Substitutions in a nanobody against an immunity 8 family protein

Our target was an immunity 8 family protein from Betaproteobacteria, possibly a single domain of it: MRAQLKEMYSLQIPEMLKDFRPEASRNFGISIRLMIGPEGADQSESFDILVCTPTWIQDRLREEGCIWGRHMLITQEYDYKLILQSLSAYISSCTGKDWDEVANKVARIAAWEFEDYRPLN

The starting nanobody, numbered sequentially along its chain, was: EVQLQASGGGLVQAGGSLRLSCAASGRVSSIHTMAWFRQAPGKEREFVTAISLEVGFTSYTDSVKGRFTISRDNAKNTVYLEMNSLKPEDTAVYYCATAGPGRSLRSLNPDNADYWGQGTQVTVSS

The two are predicted to dock like this:
């Protein structure tokens, strides 16, 4: 069984991500929802990843003091092709005997909708 | 606003082929999924196929798998439906539709589509 990316979008951005142009290409942070499921099936589950820049992170640290560094793709600037290529490459490398095994591998980079976050310590 | 113009329907003998087109205009940057539905006389409108425009994933209803192919031309904001090995049971009005993010391929149906085109008639004679 192999993971397949089926949809990619952001609830913060009404247009397609390929058409999105941030005001500052080197200072942005957007949450991207990835719909990922087994290759050869139509079913998918949601996995969320924060795509952001070092400048955006520095601005958050100035406001909040610290931030947890999970499920982030850090890029120097908004580069749609690089973002898509990087996500697709990792997702397609996620294989296993069943969906739970595959989804847990995807969950290493993106927040899985069924992952338990309550015991964050 | 989004406008959808479907075309390419016609009359064809069983075993024949047709190519449908659906051109989108207006606020097209917010379209995340384009789909084809069909409605035979006296039947409910049913899902045929869809394509995710961002990543190109496609889904087909079982009765058309291997015979129909959906494709996209993002530069023209157009999707195509290549229909091969047509059967009399494929006779229907074919409608194109759009969906926003998160509604496309998992559970797309007539109740959750955003915009609809006018239909184009496909008639397959035996």

Every structure and every effect on binding here was a computer prediction, and none was measured.

The first variant changed the binder's S to P at position 29, in CDR1. The substitution compromised predicted affinity for the target. S29 had made a backbone-to-backbone hydrogen bond with target M16, whereas proline only grazed target P14 and E15. Proline has no amide hydrogen and restricts a loop's shape, and either property could explain the lost bond.

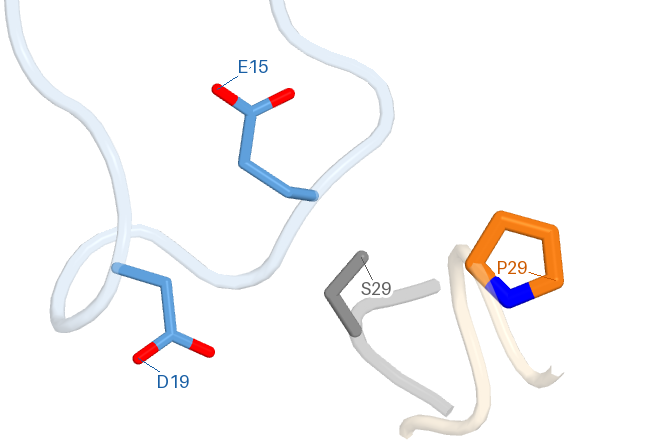
S to P at binder position 29 near target E15 and D19, with the old side chain gray, the new one orange and target residues blue. The close-ups each come from a single predicted structure, whose polar contacts are dashed; the text follows the consensus of the predictions, so the two can differ.

With S to I at position 30 in CDR1 and F to T at position 57 in CDR2, the modelled complex seemed more loosely bound. I30 only brushed target P14. F57 had rested against target Q4 and K6, while threonine kept the K6 contact and hydrogen bonded to the backbone of target L5 and K6. Meanwhile, binder S52 lost its own bond to that backbone, so the gain may have been offset.

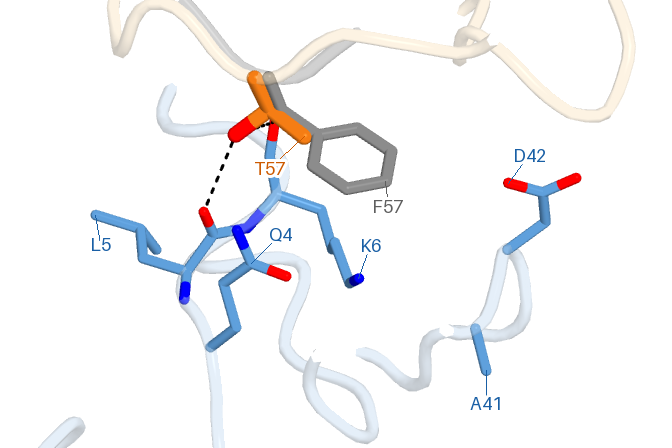
F to T at binder position 57, with target Q4, L5 and K6.

Next came I to S at position 31, S to I at position 59 and G to H at position 102, one in each CDR. They deserve a look because they severely impaired predicted binding. Originally, S59 had hydrogen bonded to target D42, and the G102 backbone to target E7. Isoleucine cannot replace a hydroxyl's bond, but the variant could not be placed reliably, so the cause stayed uncertain.

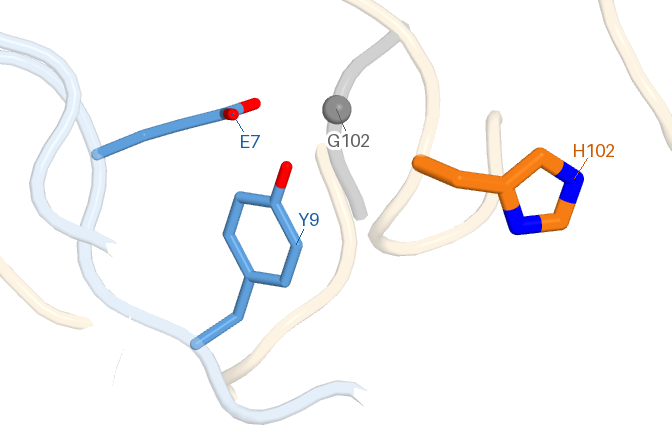
G to H at binder position 102, overlaid on the earlier pose beside target E7 and Y9.

The variant with H to Y at position 32 in CDR1 and E to I at position 54 in CDR2 was predicted to perform far worse than the incumbent, our best design so far. H32 had leaned on target M16. E54 had hydrogen bonded to target Y80 and the backbone of target L17 and K18. No trustworthy pose emerged, but losing that carboxylate is a plausible cause.

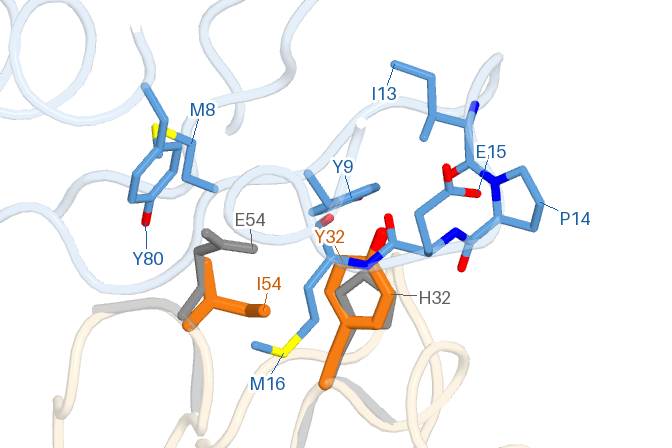
H to Y at binder position 32 and E to I at position 54, overlaid on the earlier pose near target P14, M16 and Y80.

Changing V to L at position 55, in CDR2, boosted predicted affinity. Valine had touched target L5 and K6, while the longer leucine lay against target L5, E7 and the helix residue L84. Binder H32 gained a bond to the backbone of target P14, although binder S29 and S52 lost their hydrogen bonds. Better hydrophobic packing probably outweighed those losses, and this variant became the incumbent.

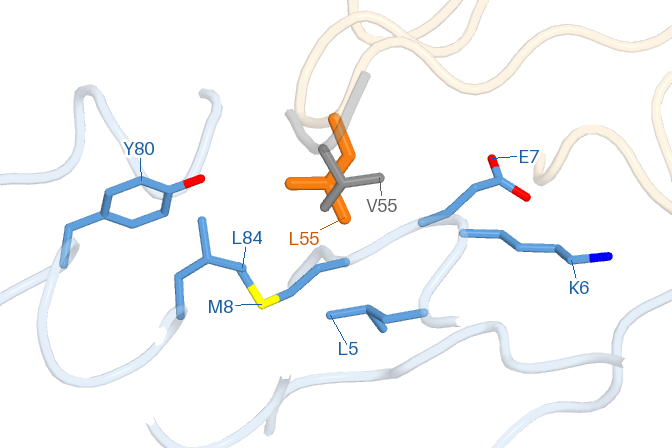
V to L at binder position 55, with target L5, E7 and L84.

With S to I at position 30, F to T at position 57 and L to R at position 105 in CDR3, the computed complex seemed less tightly bound. I30 settled against target P14, and T57 bonded to the backbone of target K6. However, L105 had held target E7 through packing and a backbone hydrogen bond. Arginine gave up both and sat beside the positive K6, so repulsion may have contributed.

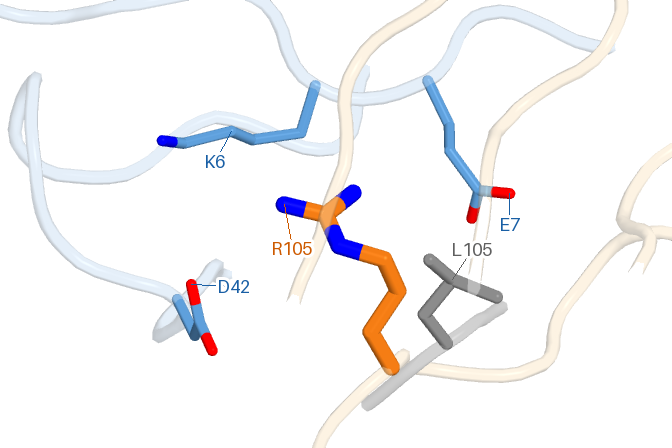
L to R at binder position 105, with target K6, E7 and D42.

The pairing of L to R at position 53 in CDR2 with R to F at position 106 in CDR3 merits attention because it greatly weakened predicted binding. Position 53 still touched target M16. R106 had packed against target M35, bonded to the backbone of target S44 and formed a salt bridge with target E113, whereas F106 lay against target E7. Binder H32 also lost its hold on target P14 and M16.

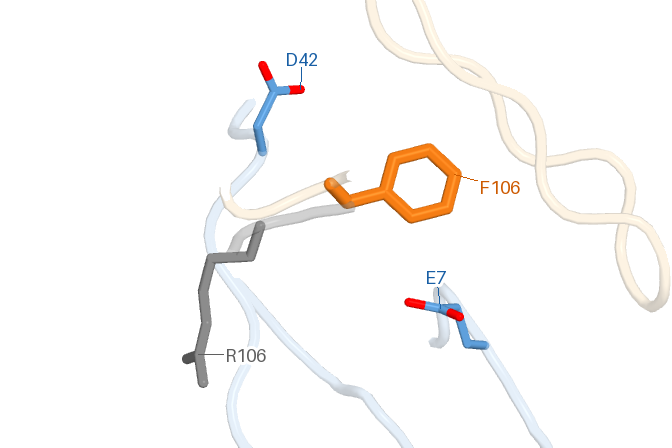
R to F at binder position 106 near target E7 and D42, with the old binder overlaid on the new pose.

Against the target, the variant with F to T at position 57 and R to F at position 106 was predicted to outperform the incumbent. T57 added a hydrogen bond to the backbone of target K6, and this time F106 spread across target K6, D42, Q43 and S44. Both were carried forward. Phenylalanine could evidently be accommodated, which suggests that the previous variant suffered from R53 or from that particular combination.

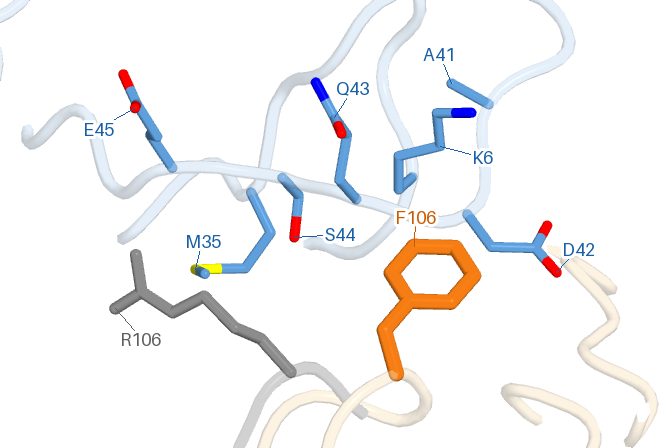
R to F at binder position 106, with target K6, D42, Q43 and S44.

The substitution of I to V at position 31, in CDR1, left predicted affinity about the same. Both residues merely skimmed target M16, so trimming one carbon presumably removed little that mattered. The incumbent kept its isoleucine.

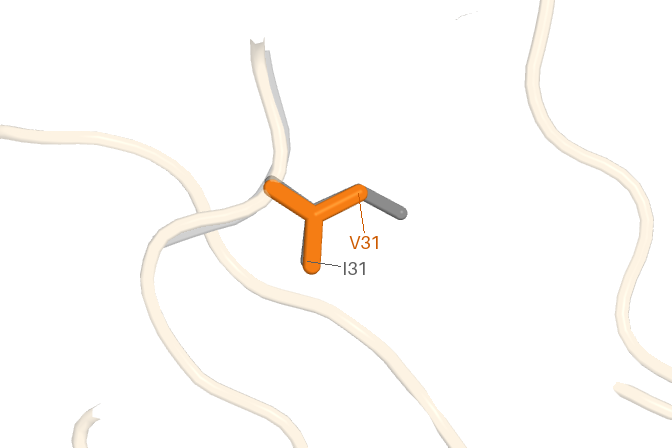
I to V at binder position 31, with no target residue near enough to draw.

With S to T at position 30, S to I at position 52 in CDR2 and G to N at position 102, the modelled complex seemed far more loosely bound. The original residues had made only glancing contacts, and the variant had no dependable pose. Larger side chains might have crowded the loops, but the contacts did not settle it.

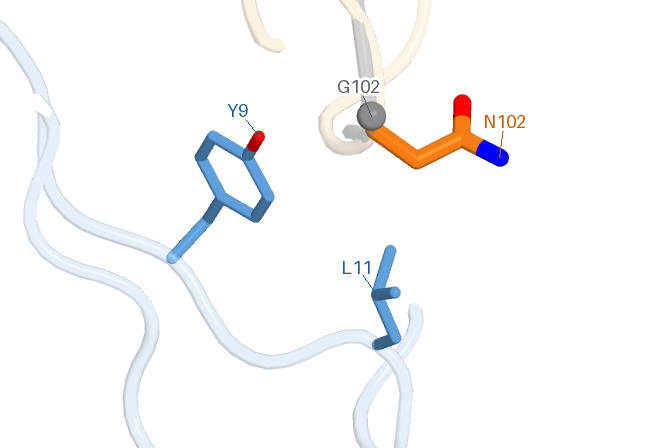
G to N at binder position 102, overlaid on the earlier pose beside target Y9 and L11.

Now consider I to Y at position 31, T to A at position 33 and G to W at position 102, which together sharply impaired predicted binding. In CDR1, Y31 found no consistent partner and position 33 stayed marginal. Tryptophan gained packing against target L11 and R33, but neighbouring binder P101 lost contact with target Y9. The large ring may have displaced CDR3, a reminder that a new contact can cost an existing one.

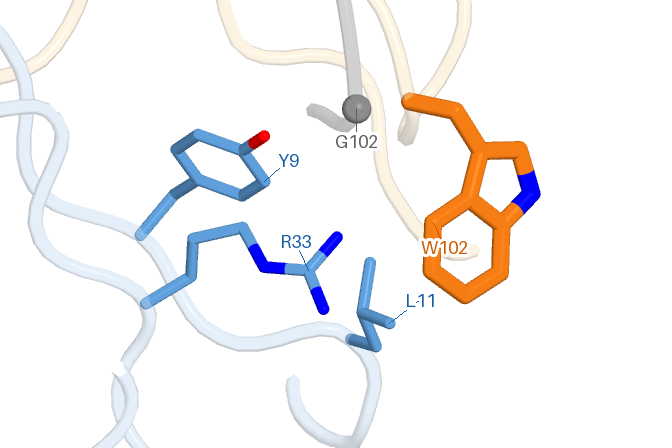
G to W at binder position 102, with target Y9, L11 and R33.

The variant carrying S to I at position 52 and L to V at position 105 fared far worse than the incumbent in the prediction. S52 had sat at the edge of target K6 and E7, and L105 had both packed against E7 and bonded to it through its backbone. Both replacements branch close to the main chain and might fit poorly here, though without a reliable pose that remains a guess.

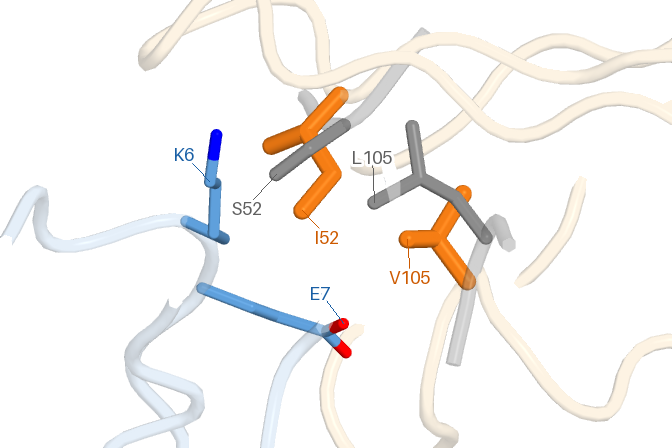
S to I at binder position 52 and L to V at position 105, with target K6 and E7.

Together, S to I at position 30, S to N at position 52 and P to A at position 101 raised predicted affinity. I30 nestled against target P14, N52 remained peripheral, and A101 kept the contact with target Y9. Binder S29 regained its backbone bond with target M16, and binder H32 again engaged target P14 and M16. A better seated CDR1 may explain the gain, but I30 had also appeared in two losing variants, so we cannot credit it alone. All three entered the incumbent.

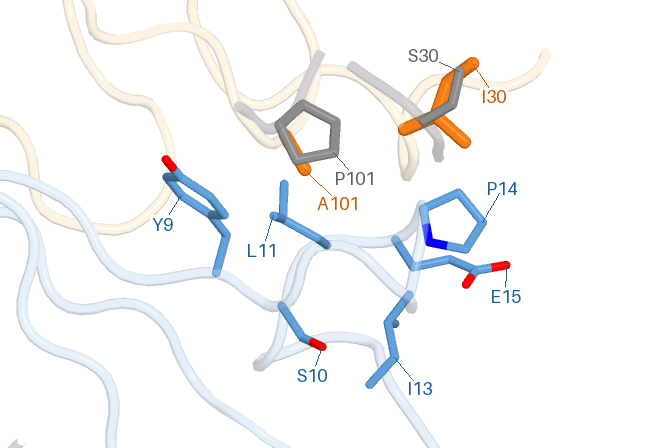
P to A at binder position 101 and S to I at position 30, with target Y9, L11 and P14.

With T to R at position 57, the predicted complex seemed much more loosely bound. Arginine touched target Q4 and K6 and bonded to the backbone of target L5, but threonine's bond to the K6 backbone disappeared. So did a bond from binder S104 to target E7. A long, positive side chain probably suited this lysine's surroundings poorly.

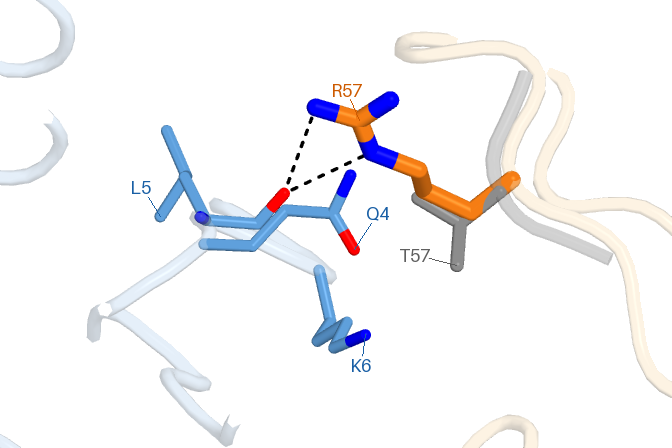
T to R at binder position 57, with target Q4, L5 and K6.

The set of S to Q at position 29, T to M at position 57 and G to D at position 102 is worth a look because it reduced predicted binding. Q29 preserved serine's contacts, and D102 hardly met the target. Methionine lay against target Q4 and K6 but had no hydroxyl to bond to the K6 backbone. That was the clearest loss, though not necessarily the whole cause.

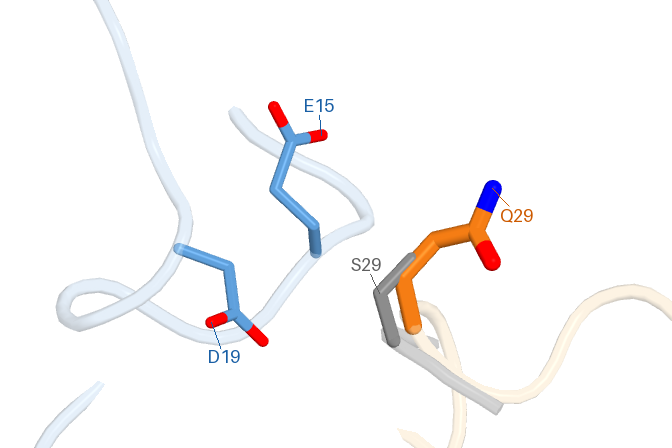
S to Q at binder position 29, with target E15 and D19.

Against the target, the variant with S to N at position 59, A to M at position 101 and F to Q at position 106 was predicted to do far worse than the incumbent. N59 moved against target D42, and M101 reached beyond target Y9 to L11, I13 and P14. Yet Q106 scarcely touched the target loop that phenylalanine had covered, and binder S104 lost its bond to target E7. The added packing apparently could not compensate.

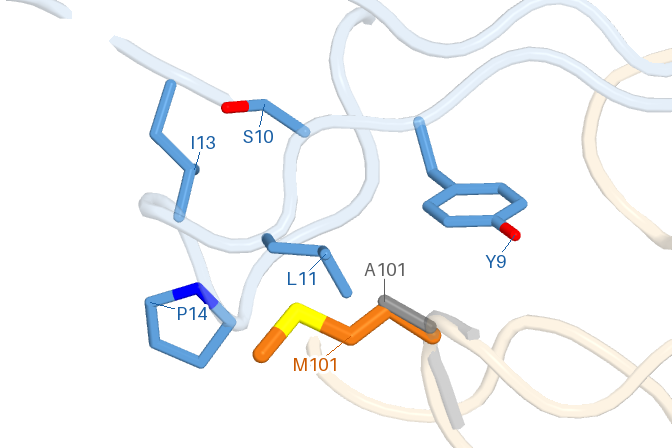
A to M at binder position 101, with target Y9, L11, I13 and P14.

The best design overall therefore carried I30, N52, L55, T57, A101 and F106. It was predicted to bind far better than the start, with a confidently modelled interface.

Its sequence was: EVQLQASGGGLVQAGGSLRLSCAASGRVSIIHTMAWFRQAPGKEREFVTAINLELGTTSYTDSVKGRFTISRDNAKNTVYLEMNSLKPEDTAVYYCATAGAGRSLFSLNPDNADYWGQGTQVTVSS

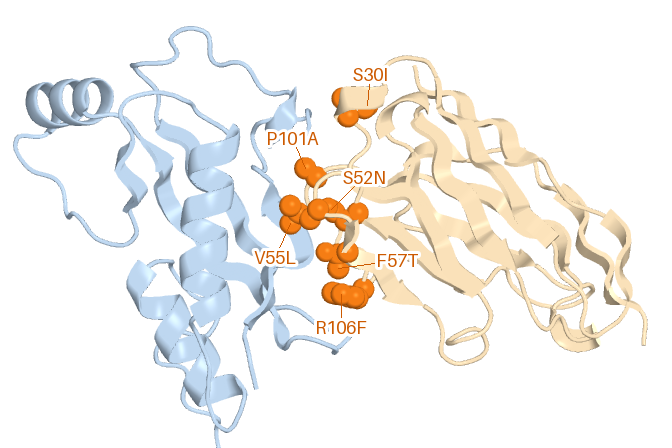
The whole final complex, with the target pale blue, the binder pale orange and side chains that differ from the start as orange spheres.

So what did this target want from a binder? In CDR2, the predictions favored keeping glutamate at 54 to bond with target Y80 and the backbone of target L17 and K18. They preferred leucine at 55, against target L5 and L84, and a small hydroxyl side chain at 57 for the backbone of target K6. Single substitutions supported those last two choices directly.

Elsewhere the evidence came mostly from combinations. The favored CDR1 held target P14 to M16 through the backbone at 29, a hydrophobic residue at 30 and histidine at 32. The favored CDR3 put alanine at 101 on target Y9, serine at 104 and leucine at 105 on target E7, and an aromatic ring at 106 over target D42 to S44. Binder R27 and framework K65 added salt bridges to target E15 and D42, respectively.

The predictions argued against proline at binder position 29 and arginine beside target K6, at 57 and possibly 105. More tentatively, they disfavored isoleucine at 52 and replacing glycine at 102, since every variant with either change lost ground, though always alongside other substitutions.